Biochemist: The target is adenosylmethionine decarboxylase, with this sequence: MRKVVGYHMVIELQGSPLFKSRAEDILDSLMEISKKAGLSIVGGLKHQFHPEGATAIVLLKESHISIHTWPEHDYAALDIFTCGKKSKEKSERVLELVKETFRPKHVEIHMSRTRGPSKNI

The starting minibinder is: SEDELDEAEVREVEAEMRELLPDFEANKGKVRRAVRAISEQSGVPRAQLANILMGMALNPKYAGIPQYDEDGNVMSPTEAAVAKLTALFNQ

In silico complex, binder last:
């Protein structure tokens, strides 16, 4: 049985007026969500695209949470990777909080998987 | 060996990218160069950067939303992820 060291979710979001938000506001929201989910933040990155669209990434010790918005397509890409104890629960909590914050009309989990050491040596 | 552990972790992430991203092999050199350069510049471990890049590339609505470079050429999902990651660290 593999040791579970992390949990990784790749999610598509559609239908939120908040996808027009500026990179700064999206990063602030993602940091607050990460804190509420019990994650330890080591940093944040943001990038504002022109004429619109944003990327925000919360850096965690060995992992990350990111969102990329395309307001012109009413779409956002959400990537949740958490490590350590209760990583699945924390990742699922992050997703629930993102849904509460952005209130998207549609959510699709493209991938969810456990991540562990790939080598058995 | 912290460098040996980072290399092993990077290989783990690359193995997942190879499995999940059809365009990874064609862009492997670009990925490795970008991750190394950004890690040297920022101090962020290469494995963490590779995971971030993979998450970007795994989320295309890249497959349904074409990504374009500054010249207007279509980028594949992994190319677009490299470009986005690079932009995040160039300030």
């Amino acid at each position: 049985m593999r040791k579970v060291v992390g949990y990784h979710m790749v999610i598509e979001l559609q239908g939120s007026p908040l996808f027009k938000s500026r990179a700064e506001d999206i990063l602030d929201s993602l940091m607050e969500i990460s804190k509420k989910a019990g994650l330890s933040i080591v940093g944040g990155l943001k990038h504002q695209f022109h004429p619109e669209g944003a990327t925000a990434i919360v850096l965690l010790k060995e992992s990350h949470i990111s969102i990329h918005t395309w307001p012109e397509h009413d779409y956002a890409a959400l990537d949740i990777f958490t490590c350590g104890k209760k990583s699945k629960e924390k990742s699922e909590r992050v997703l629930e909080l993102v849904k509460e914050t952005f209130r998207p009309k549609h959510v699709e989990i493209h991938m969810s998987r456990t991540r562990g050491p790939s080598k058995n040596i | 060996s912290e460098d040996e552990l980072d290399e092993a972790e990077v290989r783990e992430v690359e193995a997942e990218m190879r499995e999940l991203l059809p365009d990874f092999e064609a862009n492997k050199g670009k990925v490795r160069r970008a991750v190394r350069a950004i890690s040297e510049q920022s101090g962020v471990p290469r494995a963490q950067l590779a995971n971030i890049l993979m998450g970007m590339a795994l989320n295309p609505k890249y497959a349904g939303i074409p990504q374009y470079d500054e010249d207007g050429n279509v980028m594949s999902p992994t190319e677009a992820a490299v470009a986005k990651l690079t932009a995040l660290f160039n300030q």

Structural biologist: All structures and outcomes here are computational predictions, with no experimental measurements behind them.

Biochemist: What does L88->D do in the binder's fourth helix?

Structural biologist: It is predicted to be harmless, with no real gain, so the starting design remains the parent. Leucine lies against target K46, H47, T55 and I57. Aspartate covers less of that surface but hydrogen-bonds to H47 and T55, which may compensate.

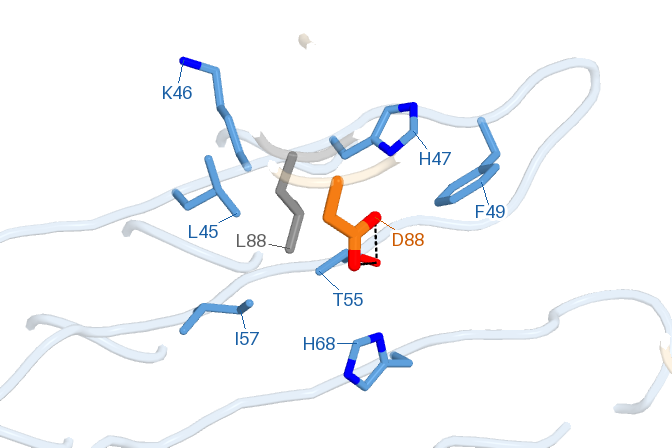
L88->D near target H47, T55 and I57, with the old side chain gray, the new one orange and target residues blue. Dashes in these pictures mark polar contacts in a single prediction; the text counts only contacts that most of the models share.

Biochemist: And Q48->R/N59->A/L88->R?

Structural biologist: That design ranks far worse and cannot be placed reliably on the target. In the parent's third helix, Q48 hydrogen-bonds to the backbone of target L60 and S63, while N59 rests on target V10 and A77. With L88 changing too, no single swap can be blamed.

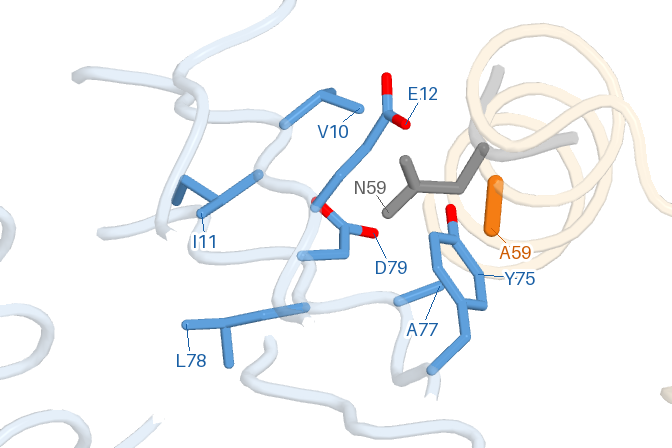
N59->A laid onto the parent's pose, near target V10 and A77.

Biochemist: How about E16->K/I52->W/M54->Y?

Structural biologist: It is expected to be a much weaker binder, and its placement is uncertain. E16, in the first helix, forms salt bridges with target R113 and R115, which would probably repel lysine. Tryptophan may also crowd target I57 and H64, where I52 sits. M54 has little contact to lose.

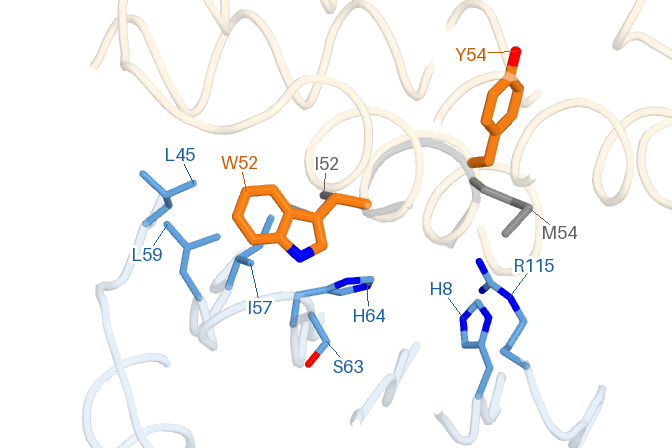
I52->W/M54->Y laid onto the parent's pose, near target H8, I57 and H64.

Biochemist: What happens with N51->F/N59->R/I65->V?

Structural biologist: The result is far inferior by the score, with no dependable binding geometry. N51 touches target F81 and hydrogen-bonds to R115, a bond phenylalanine's side chain cannot make. Arginine may be too long for N59's site, and valine shortens a loop residue that meets target H73 and Y75.

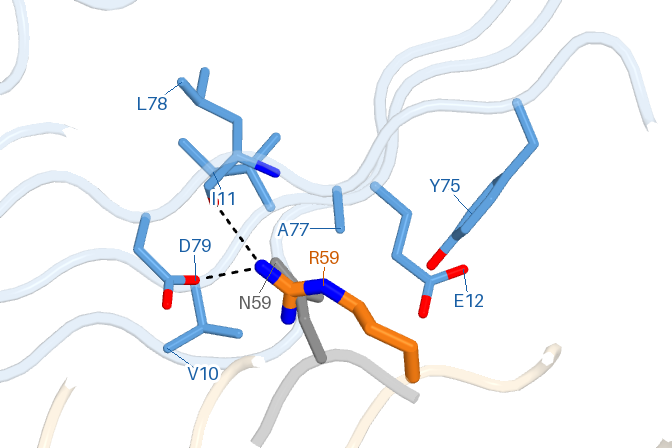
N59->R near target V10, A77 and D79.

Biochemist: What about F89->M, in the fourth helix?

Structural biologist: The ranking is essentially unchanged, and the parent stays. Both side chains rest against target L45, so this hydrophobic contact apparently needs no aromatic ring.

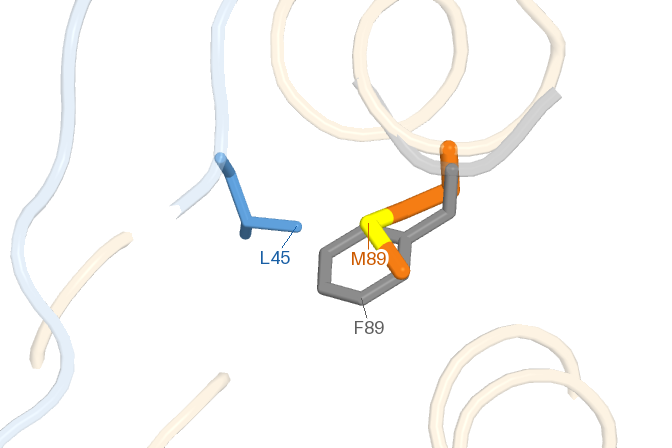
F89->M beside target L45.

Biochemist: And Y62->A, in the third helix?

Structural biologist: This swap is predicted to be helpful and gives us a new parent. Tyrosine leans on target W70. Alanine keeps that contact and adds target Y75, including a hydrogen bond from its own backbone, while binder K61's backbone bonds to target E12. Removing the ring may let the helix settle closer.

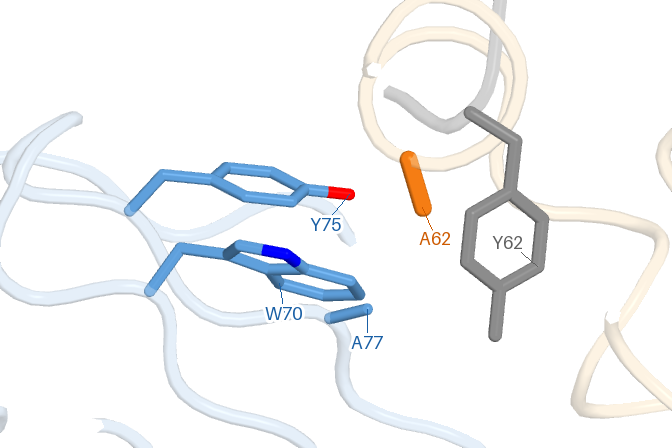
Y62->A near target W70, Y75 and A77.

Biochemist: How does F89->Y fare?

Structural biologist: It ranks worse than the parent. Tyrosine still touches target L45, so the contacts don't explain the drop. Its hydroxyl may be unwelcome on a surface that suits phenylalanine and methionine.

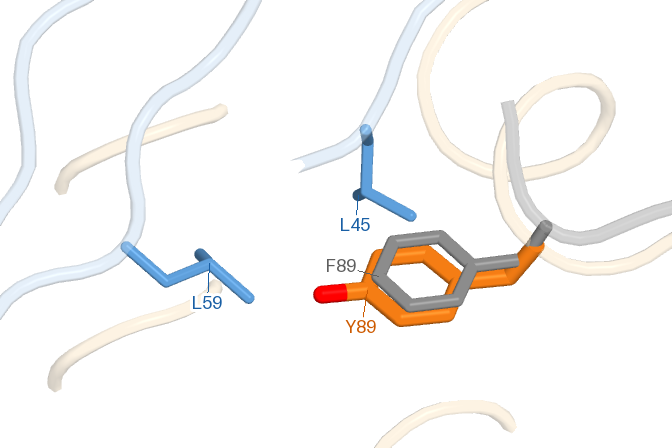
F89->Y near target L45 and L59.

Biochemist: What does E16->S do?

Structural biologist: It is predicted to be very harmful, leaving no trustworthy model of the complex. Serine is short and neutral, so it cannot replace glutamate's salt bridges to target R113 and R115. Since this is the only swap, it suggests that the acid is a key anchor.

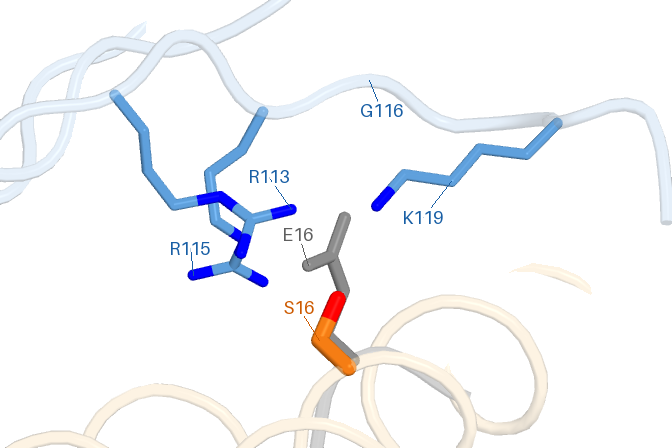
E16->S laid onto the parent's pose, near target R113 and R115.

Biochemist: And K61->E/I65->L/F89->N?

Structural biologist: We expect a far weaker binder, with no reliable placement. K61 lies against target E12, Q14 and Y75, so glutamate could bring like charges together. Leucine also reshapes the contact with target W70 and H73, and asparagine puts a polar group by target L45. Their effects can't be separated.

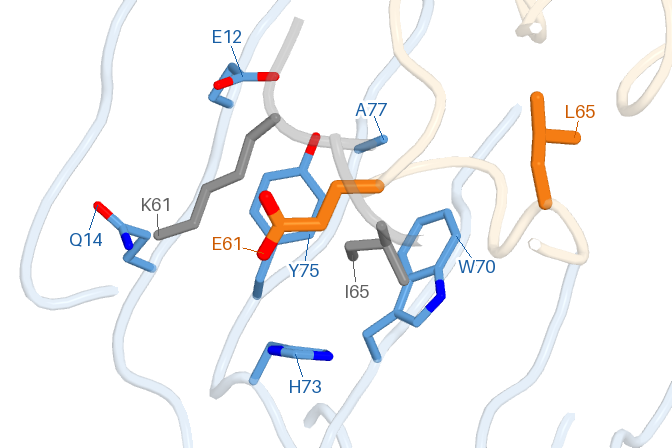
K61->E/I65->L laid onto the parent's pose, near target E12, W70, H73 and Y75.

Biochemist: What about A62->M?

Structural biologist: Methionine is inferior by the score. Alanine's contacts with target W70 and Y75 disappear without a lasting replacement, as does binder K61's backbone bond to target E12. This fits the idea that a small side chain allows a closer approach.

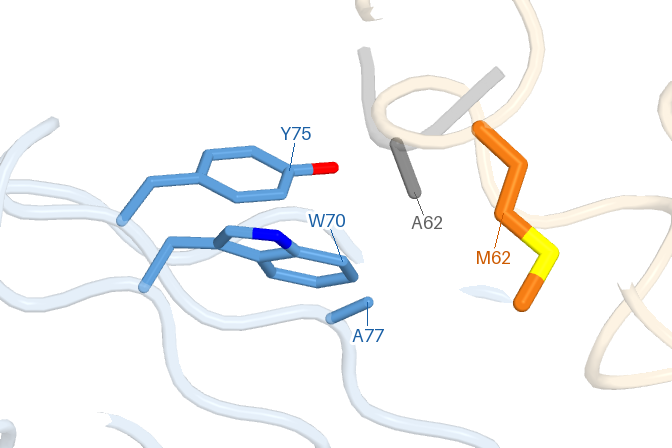
A62->M near target W70, Y75 and A77.

Biochemist: And P60->K, in the same helix?

Structural biologist: It ranks better and becomes the parent. Proline touches target E12 and H110, whereas lysine makes no persistent contact, so the benefit looks indirect. Binder N59 now meets target H68 and hydrogen-bonds to the backbone of L78, and binder A62 reaches target E12, although K61 loses contacts. Proline cannot donate a backbone hydrogen bond, so replacing it may relax the helix.

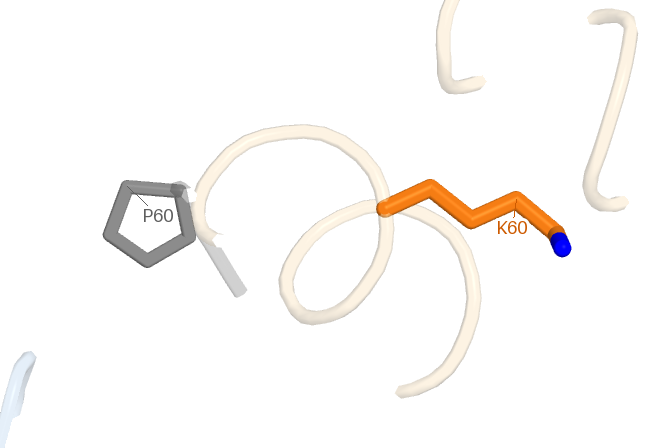
P60->K with the old binder laid onto the new pose and no target residue close enough to draw.

Biochemist: How does E16->K/G55->H/A63->L do?

Structural biologist: Together they are predicted to be very harmful, and the binder's position becomes uncertain. Lysine removes the salt bridge to target R113, which could be enough, given the serine result. The other swaps add bulk where G55 grazes target H8 and D79, and where A63 nestles against target W70 and Y75.

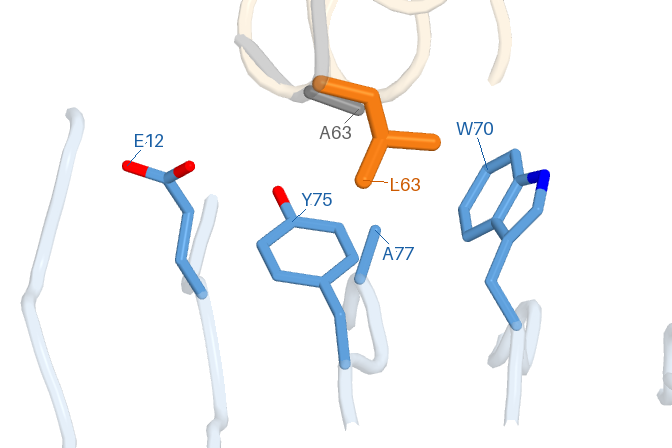
A63->L laid onto the parent's pose, near target W70 and Y75.

Biochemist: What about N51->R/N59->L/A62->Y?

Structural biologist: That combination ranks far worse. R51 stays against target F81 but trades the hydrogen bond to R115 for one to the target's E62 backbone. L59 touches target V10, A77, L78 and D79 but loses the bond to L78. Y62 shifts from target E12 toward V10. Lost hydrogen bonds and added bulk are both plausible causes.

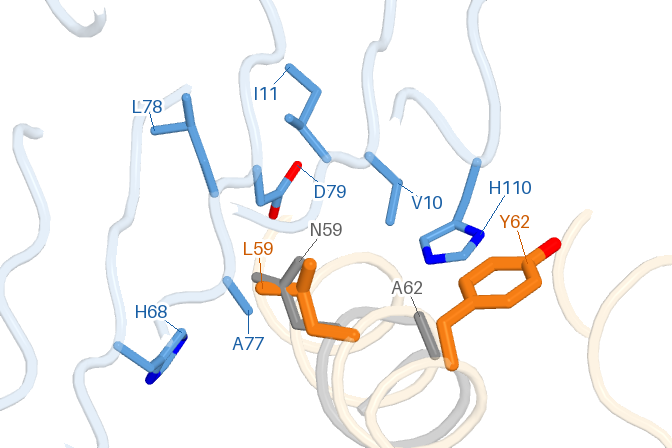
N59->L/A62->Y near target V10, A77, L78 and H110.

Biochemist: And I52->V?

Structural biologist: This one is predicted to be neutral, so the parent is kept. Valine preserves isoleucine's contact with target H64 and also touches I57. Either branched hydrophobic side chain seems to fit.

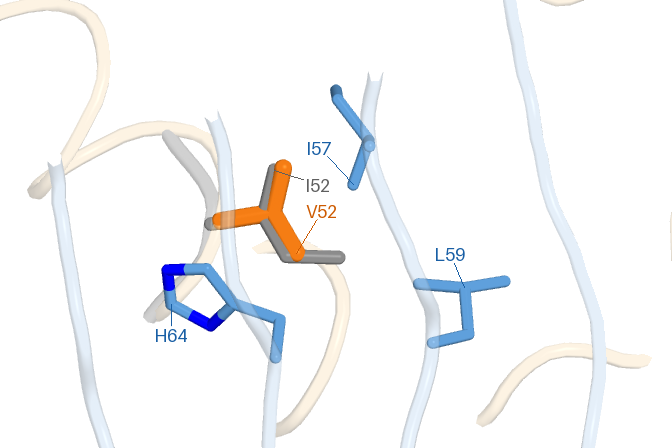
I52->V near target I57, L59 and H64.

Biochemist: What does L20->V do in the first helix?

Structural biologist: It is expected to make a weaker binder. Leucine lies against target M111 and R113, while the shorter valine only brushes them. It probably gives up contact without offering another interaction in return.

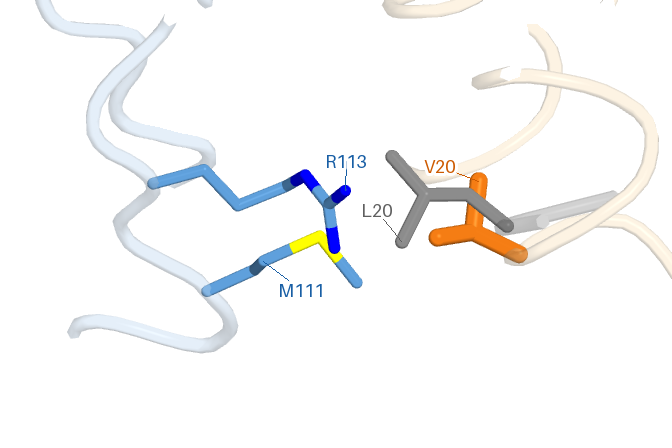
L20->V near target M111 and R113.

Biochemist: And E12->A/A62->W/I65->N?

Structural biologist: By the score, that is far inferior. Binder E12 has little contact to lose in this parent. Tryptophan moves position 62 from target E12 and H110 to W70, asparagine loses I65's hold on target W70 and H73, and binder N59's bond to target L78 disappears. Bulk at 62 and polarity at 65 may both contribute.

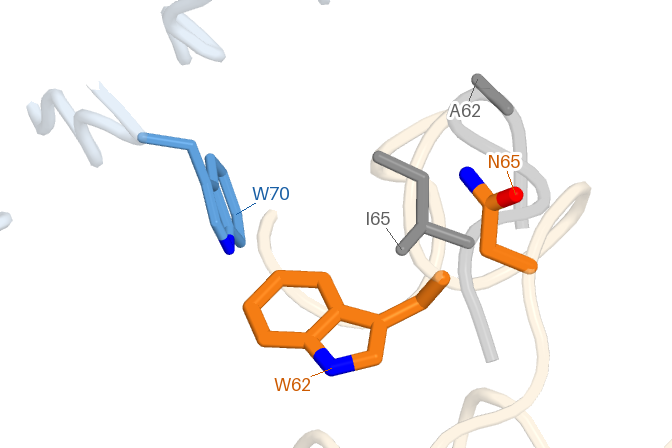
A62->W/I65->N near target W70, with the old binder laid onto the new pose.

Biochemist: How about V13->T/L20->D/K84->L?

Structural biologist: This design ranks better and is carried forward. T13 hydrogen-bonds to target R115, which valine only skims. D20 exchanges leucine's nonpolar contacts for a salt bridge with target R113, and binder E12 gains one with R115, though binder E19 loses its own with R113. In the fourth helix, L84 lies on target H47 and T55, where lysine touches F49 instead. The polar swaps appear to suit the arginines, but the credit belongs to the three together.

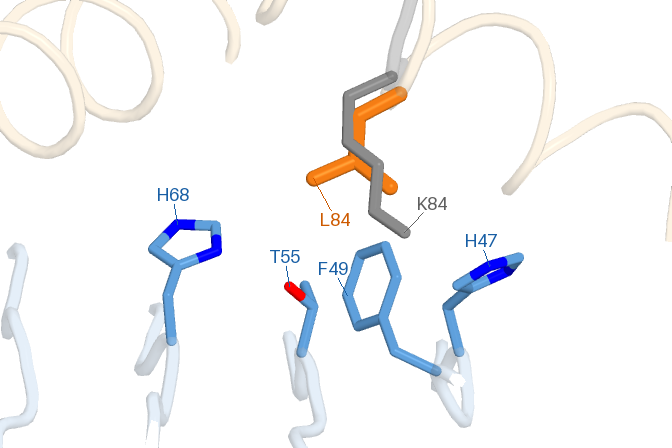
K84->L near target H47, F49 and T55.

Biochemist: Which design is best overall?

Structural biologist: That one, which carries V13->T/L20->D/P60->K/Y62->A/K84->L. It ranks far better than the start, and its interface is predicted with confidence. Its sequence is: SEDELDEAEVRETEAEMREDLPDFEANKGKVRRAVRAISEQSGVPRAQLANILMGMALNKKAAGIPQYDEDGNVMSPTEAAVALLTALFNQ

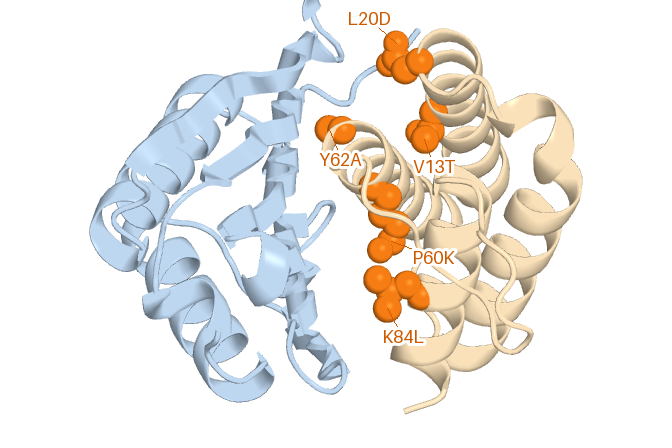
The whole final complex, with the target pale blue, the binder pale orange and the side chains that differ from the start as orange spheres.

Biochemist: So what does this target want from a binder?

Structural biologist: The predictions favor acidic and hydrogen-bonding side chains facing target R113 and R115. Binder E16 has the clearest support, with E12, T13 and D20 around it.

Along the third helix, they favor small alanine at 62 and lysine over proline at 60, with isoleucine or valine at 52. Binder Q48, N51 and N59 supply hydrogen bonds, while A63 and the loop's I65 cover the target's aromatic patch around W70. Those five are changed only in combinations, so their individual importance is less certain.

In the fourth helix, L84, L88 and F89 cover target L45 through H47, T55 and I57, and the predictions tolerate aspartate at 88 or methionine at 89. They disfavor losing the acid at 16, bulk at 62, valine at 20 and tyrosine at 89.